Biochemist: The starting design is a 92-residue helical minibinder against a PEGA domain protein from Methanobrevibacter filiformis.

Target: MVVNNHPLANVSVNVKDQDEANLQGVFVEIVGTEITCTTGSGGGCTLQEVPLGNISYTAVKDGYVTGNGTFTVTSNSGTLEITLTEEE

Starting binder: NNSSDLERYRQLLAELRRAMRRVIRAARRLGEPFSEIIRELRELNEEAKEVQDAAKEGEISARELRRLIRLFAERFIELAMRFIRLARRLAQ

The predicted pose of the binder on its target:
Amino acid sequence: MVVNNHPLANVSVNVKDQDEANLQGVFVEIVGTEITCTTGSGGGCTLQEVPLGNISYTAVKDGYVTGNGTFTVTSNSGTLEITLTEEE
Amino acid sequence: NNSSDLERYRQLLAELRRAMRRVIRAARRLGEPFSEIIRELRELNEEAKEVQDAAKEGEISARELRRLIRLFAERFIELAMRFIRLARRLAQ
């Protein structure tokens, strides 16, 4: 029997720095879940099977101020765009 | 492929600007002897930002962007070498 009947969507993520350069190695997590991805050389990764609705995320990379925010997931949502600022 | 090349060159310019910012930050930590180098790097980064914005708006071709990146890189290398030489002189 299926326990979770909520529709799901994959969410594309792109992470850049304050100069718009792609950032690899950024660990992105949906708060309160085990859904994560880590950005590759193009600054992108995909969060798999995310429940629709409003979610909170974190984005972490050593040497950068941790990113936090919310995003509304739909069957047709666009890319989750994240900008991280380098620490002083 | 002109539009694929444009996106790749826009990314390359962004990475060059990141390198400039990192040298600026390092120079600021070393203090006042580097103030002129910092000013010149900031001016270069501002010029690069204007080109980056123009490319984003479709005002610059991929070929023109590549040519400008080469010019920015040459100027950046000159400033980075000035930074390294000054840092070495002050460290002795």

How does it sit?

Structural biologist: Every structure and effect on binding here comes from prediction, not laboratory measurement. Binder helix 1 lies against an acidic, mostly loop surface. Its Q11, A14, R17 and R18 meet the target's stretch from D17 to N22, R22 and R25 reach target E86, and R21 spans both regions. From helix 2, Q52 and K56 contact target D19 and E20.

Biochemist: The first trial is E7D/E15K, in helix 1. Binder E7 has no lasting target contact, and E15 grazes target A21. Is it worth synthesizing for tighter binding?

Structural biologist: Likely so. It is predicted to bind better and becomes the incumbent. D7 stays clear of the target, and K15 still only grazes A21. Less negative charge may suit this acidic site, but the contacts don't explain the gain.

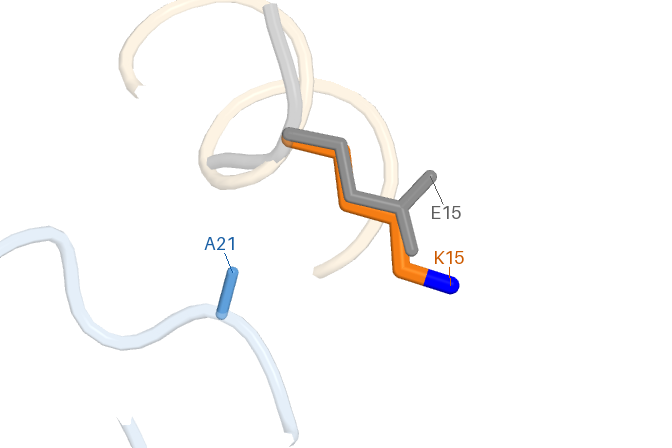
Binder E15K beside target A21, with the old side chain gray, the new one orange and the target blue. Here and below, any dashes link polar atoms that lie close in one sampled model; the description keeps to bonds found in a majority of the models.

Biochemist: Binder A14 rests against target A21, while R18 forms a salt bridge with target D17 and hydrogen bonds to the A21 and N22 backbone. Would A14Y/R18N be an upgrade?

Structural biologist: No, a large predicted downgrade, with no reliable binding pose. Tyrosine may crowd the loop, and asparagine lacks arginine's reach and charge. Either could be responsible.

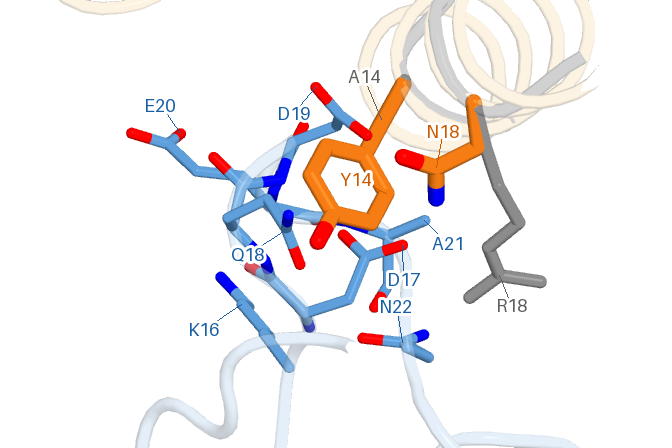
Binder A14Y/R18N overlaid on the earlier pose, near target D17, A21 and N22.

Biochemist: Binder Q11 lies against target A21 and N22, hydrogen bonding to the E20 and N22 backbone and the N22 side chain. What would you expect from Q11I?

Structural biologist: Much weaker predicted binding, with no dependable placement. Isoleucine's side chain cannot make those hydrogen bonds, which probably matters.

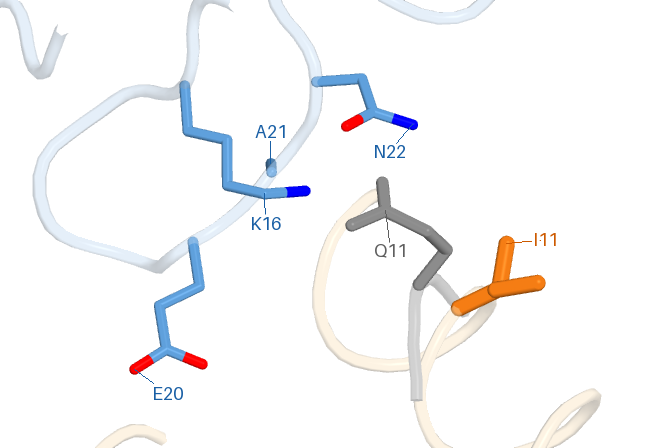
Binder Q11I near target E20, A21 and N22.

Biochemist: Q11W/R21I replaces that glutamine and binder R21, which pairs with target D17, D19 and E86 and leans on Q18. Is it worth making?

Structural biologist: No, it is predicted to bind far worse, and its position is uncertain. Tryptophan may be too bulky, and isoleucine offers the clustered carboxylates no countercharge.

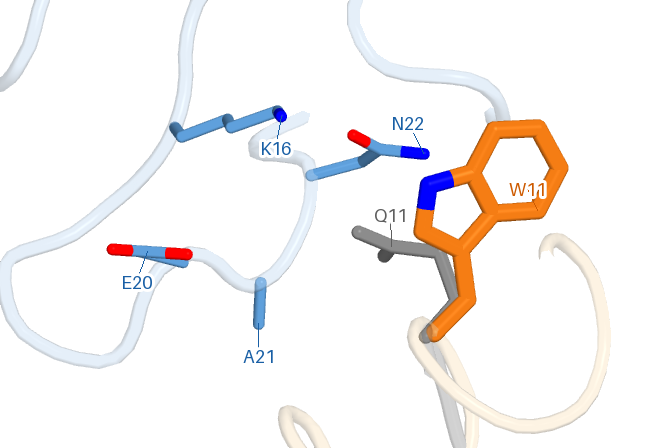
Binder Q11W overlaid on the earlier pose, near target E20, A21 and N22.

Biochemist: Suppose someone swapped in I38V, at a helix 2 position without stable target contact. An upgrade?

Structural biologist: More of a wash in the prediction, so the incumbent stays. V38 makes no contact either. Elsewhere, binder R10 gains a salt bridge to target E20, while binder R22 loses target Y64 and E86, changes that may offset each other.

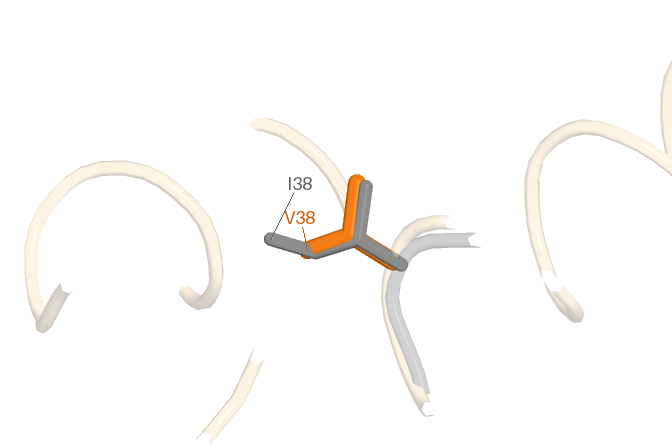
Binder I38V, with the old binder overlaid on the new pose and no target residue close enough to draw.

Biochemist: Binder R17 only brushes target D19. What should R17E do to binding?

Structural biologist: Weaken it greatly, the prediction says, leaving no convincing pose. Even a light contact can matter, presumably because glutamate puts negative charge beside an aspartate.

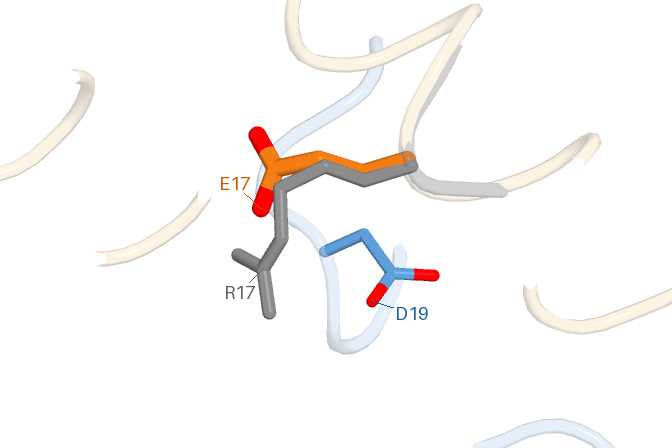
Binder R17E overlaid on the earlier pose, near target D19.

Biochemist: A14V/R18D changes the binder residues touching target A21 and pairing with target D17. Is that worth synthesizing?

Structural biologist: No, modelled binding is far worse, without a settled pose. Aspartate probably repels target D17, and branched valine may fit poorly against the loop.

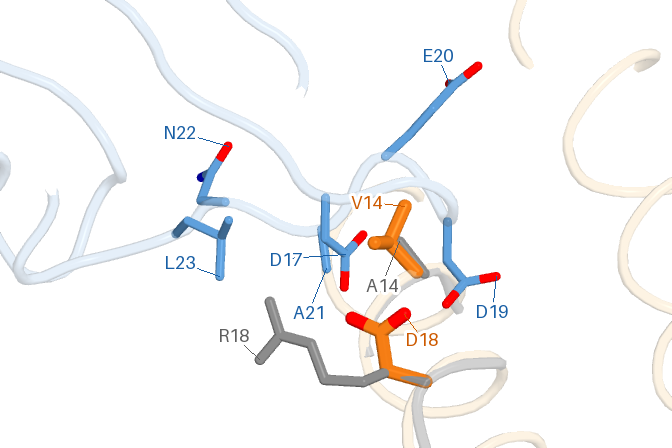
Binder A14V/R18D overlaid on the earlier pose, near target D17, D19 and A21.

Biochemist: Binder Q11 holds the target loop's backbone, while R22 hydrogen bonds to target Y64 and pairs with E86. Would Q11M/R22H be an upgrade?

Structural biologist: No, a steep predicted downgrade, with no trustworthy interface. Methionine lacks the amide and histidine is shorter and mostly neutral, so both attachments may suffer.

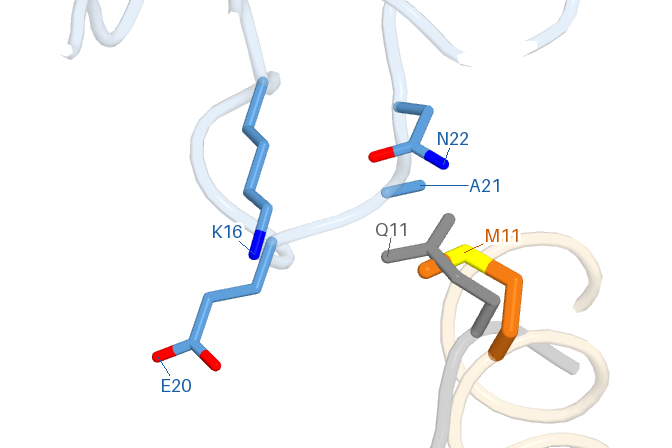
Binder Q11M near target E20, A21 and N22.

Biochemist: Binder R21 bridges target D17, D19 and E86, and binder K56 pairs with target E20. What would you expect of R21K/K56L?

Structural biologist: Much weaker computed binding, and no clear pose. Lysine keeps the charge but may not span the acids as arginine's broad guanidinium does, while leucine cannot form a salt bridge. Their effects aren't separable here.

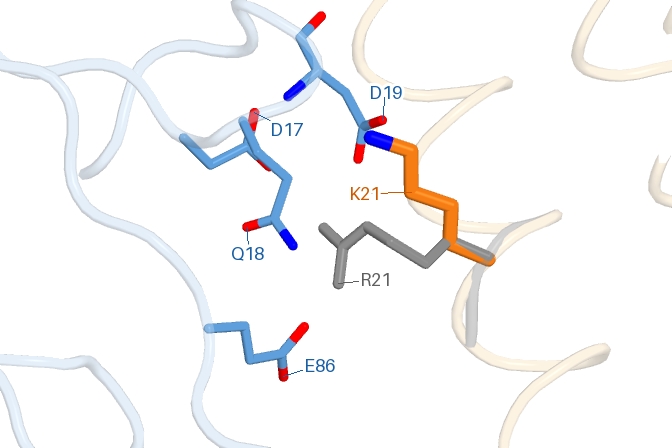
Binder R21K overlaid on the earlier pose, near target D17, Q18, D19 and E86.

Biochemist: Binder A14 meets target A21, and binder R22 meets target Y64 and E86. Is A14N/R22F worth making?

Structural biologist: No, it is expected to bind far worse and cannot be placed reliably. Asparagine may crowd the loop, and phenylalanine gives up the charge facing E86.

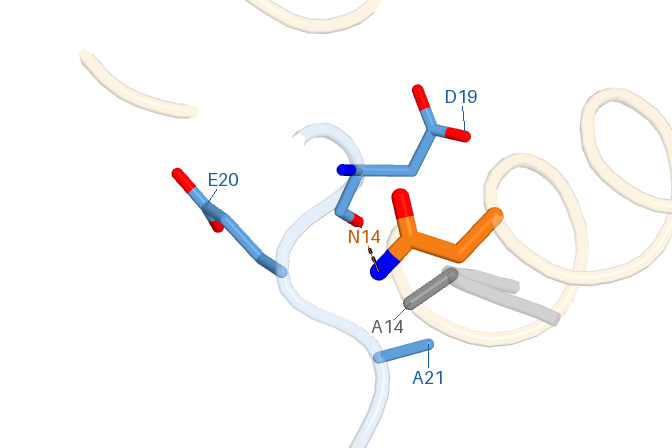
Binder A14N near target D19, E20 and A21.

Biochemist: Suppose someone tried A14S/R25I. Binder A14 touches target A21, while R25 pairs with target E86 and hydrogen bonds to the E87 backbone. An upgrade?

Structural biologist: Yes, a predicted upgrade, and the new incumbent. S14 keeps the A21 contact and adds hydrogen bonds to the target backbone at D19 and E20, while I25 rests against target E88. Binder R18 gains contact with target D19 but loses its N22 backbone bond. Either the small hydroxyl or the new packing could be helping.

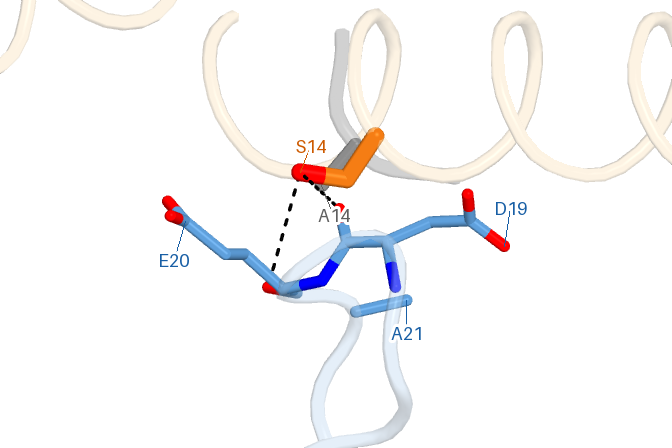
Binder A14S near target D19, E20 and A21.

Biochemist: Binder R18 now pairs with target D17 and lies against D19. What would R18E do?

Structural biologist: Weaken predicted binding sharply, leaving the pose unresolved. This edit comes alone, and likely turns attraction to those aspartates into repulsion.

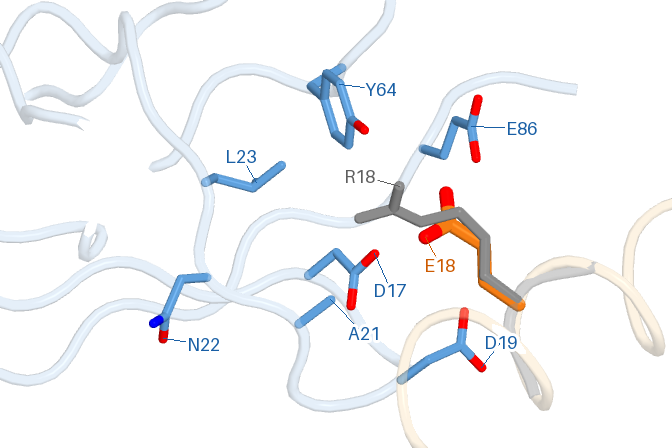
Binder R18E overlaid on the earlier pose, near target D17, D19 and N22.

Biochemist: Binder Q11 bonds to the target backbone at E20 and N22, and binder Q52 does so at D19. Is Q11T/Q52K worth synthesizing?

Structural biologist: No, predicted binding is far worse, with no credible arrangement. Threonine may be too short, and lysine may not reproduce glutamine's bonding geometry.

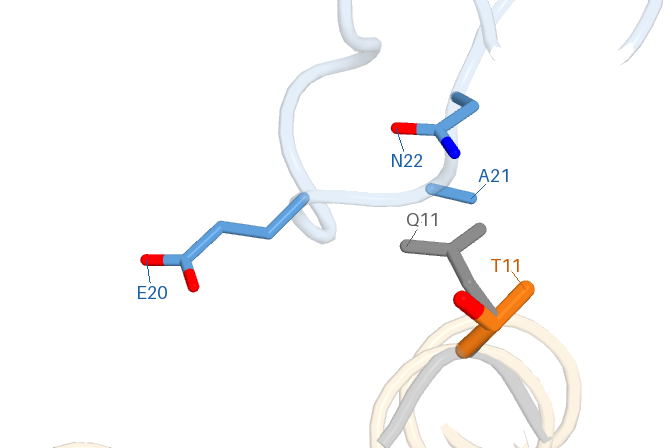
Binder Q11T overlaid on the earlier pose, near target E20, A21 and N22.

Biochemist: Q11E/E57R alters the same loop-binding Q11, plus E57 on helix 2, which has no regular target partner. Would that be an upgrade?

Structural biologist: No, a major computed downgrade, and the placement is doubtful. Glutamate has glutamine's shape but cannot donate its hydrogen bonds, and target E20 may repel it. A contribution from E57R remains possible.

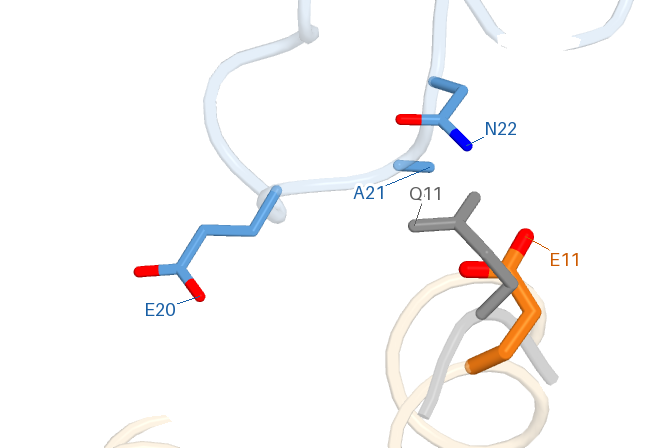
Binder Q11E near target E20, A21 and N22.

Biochemist: Binder S14 bonds to the target's D19 and E20 backbone and touches A21; R70, on helix 3, has no persistent contact. What do you expect from S14A/R70A?

Structural biologist: Stronger predicted binding, making this the incumbent. A14 keeps the A21 contact without the hydrogen bonds, and A70 doesn't engage the target. Serine's bonds therefore look dispensable, though the contacts don't account for the improvement.

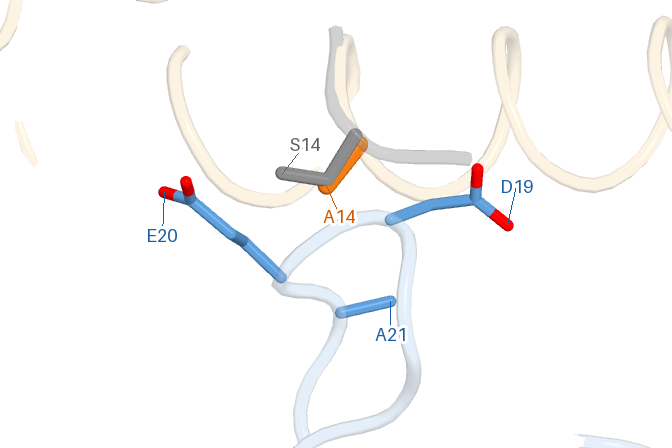
Binder S14A near target D19, E20 and A21.

Biochemist: Binder Q11 grips target E20 through N22, and binder K15 skims A21. Is Q11H/K15Y worth making?

Structural biologist: No, it is modelled as binding far worse, with no well-defined pose. Histidine may misplace the hydrogen bonds, while tyrosine adds bulk and removes a possibly useful charge.

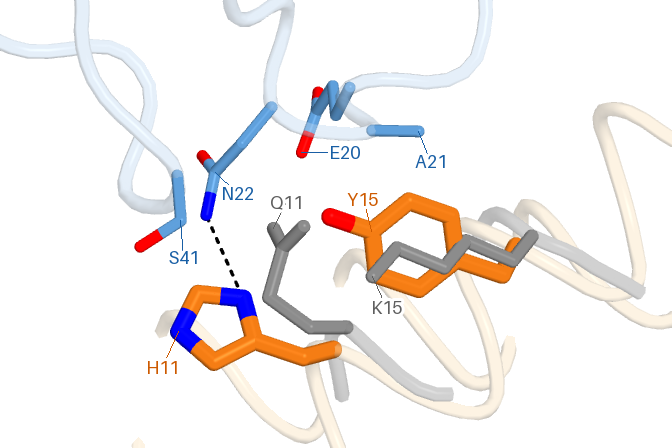
Binder Q11H/K15Y near target E20, A21, N22 and S41.

Biochemist: Suppose someone swapped in S35A, where binder helix 2 makes no sustained target contact. An upgrade?

Structural biologist: Yes, a predicted upgrade, and it becomes the incumbent. A35 also lacks a target partner, so contacts offer no explanation. Alanine's preference for helices may steady the binder.

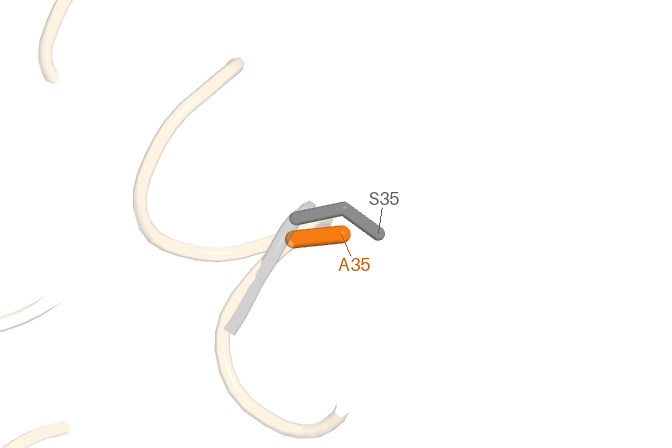
Binder S35A, with no target residue close enough to draw.

Biochemist: Binder R22 forms a salt bridge with target E86. What would R22L do to binding?

Structural biologist: It is predicted to weaken it greatly, with no secure pose. Losing the charge opposite E86 is the likely cause, consistent with the histidine and phenylalanine variants.

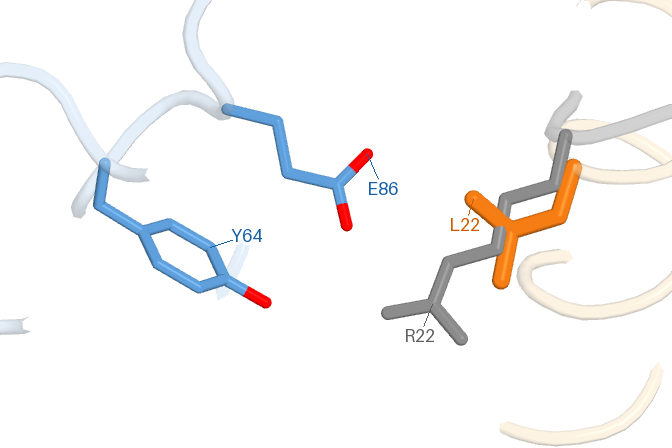
Binder R22L near target Y64 and E86.

Biochemist: Which design comes out best overall?

Structural biologist: The one carrying E7D/E15K/R25I/S35A/R70A, with position 14 back to alanine. It is predicted to bind far better than the start, with a confidently modelled interface.

Final binder: NNSSDLDRYRQLLAKLRRAMRRVIIAARRLGEPFAEIIRELRELNEEAKEVQDAAKEGEISARELRRLIALFAERFIELAMRFIRLARRLAQ

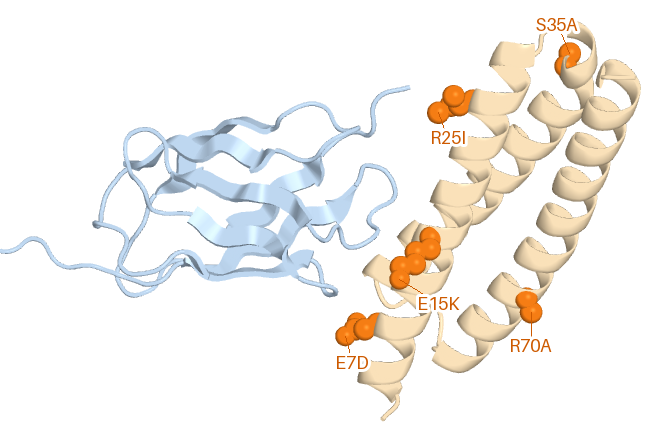
The final complex, with the target pale blue, the binder pale orange and side chains that differ from the start as orange spheres.

Biochemist: So what does this target want from a binder?

Structural biologist: The predictions favor a helix presenting arginines to its acids. In the final design, binder R17 pairs with target D19, R18 with D17, R21 with D17, D19 and E86, and R22 with E86. They also favor glutamine at binder position 11 to hydrogen bond with the loop backbone, and a small residue, alanine or serine, at 14.

Binder position 25 need not be charged: isoleucine lies against target E88, which binder R28 and R29 also reach. On helix 2, Q52 and K56 hold target D19 and E20, although neither is edited alone. Away from the interface, alanine at binder position 35 is favored.

The predictions argue against acids at binder positions 17 and 18, replacing Q11, and removing the charge at 22. Replacing R21 or putting anything larger than serine at 14 also looks risky, though that evidence comes only from paired edits.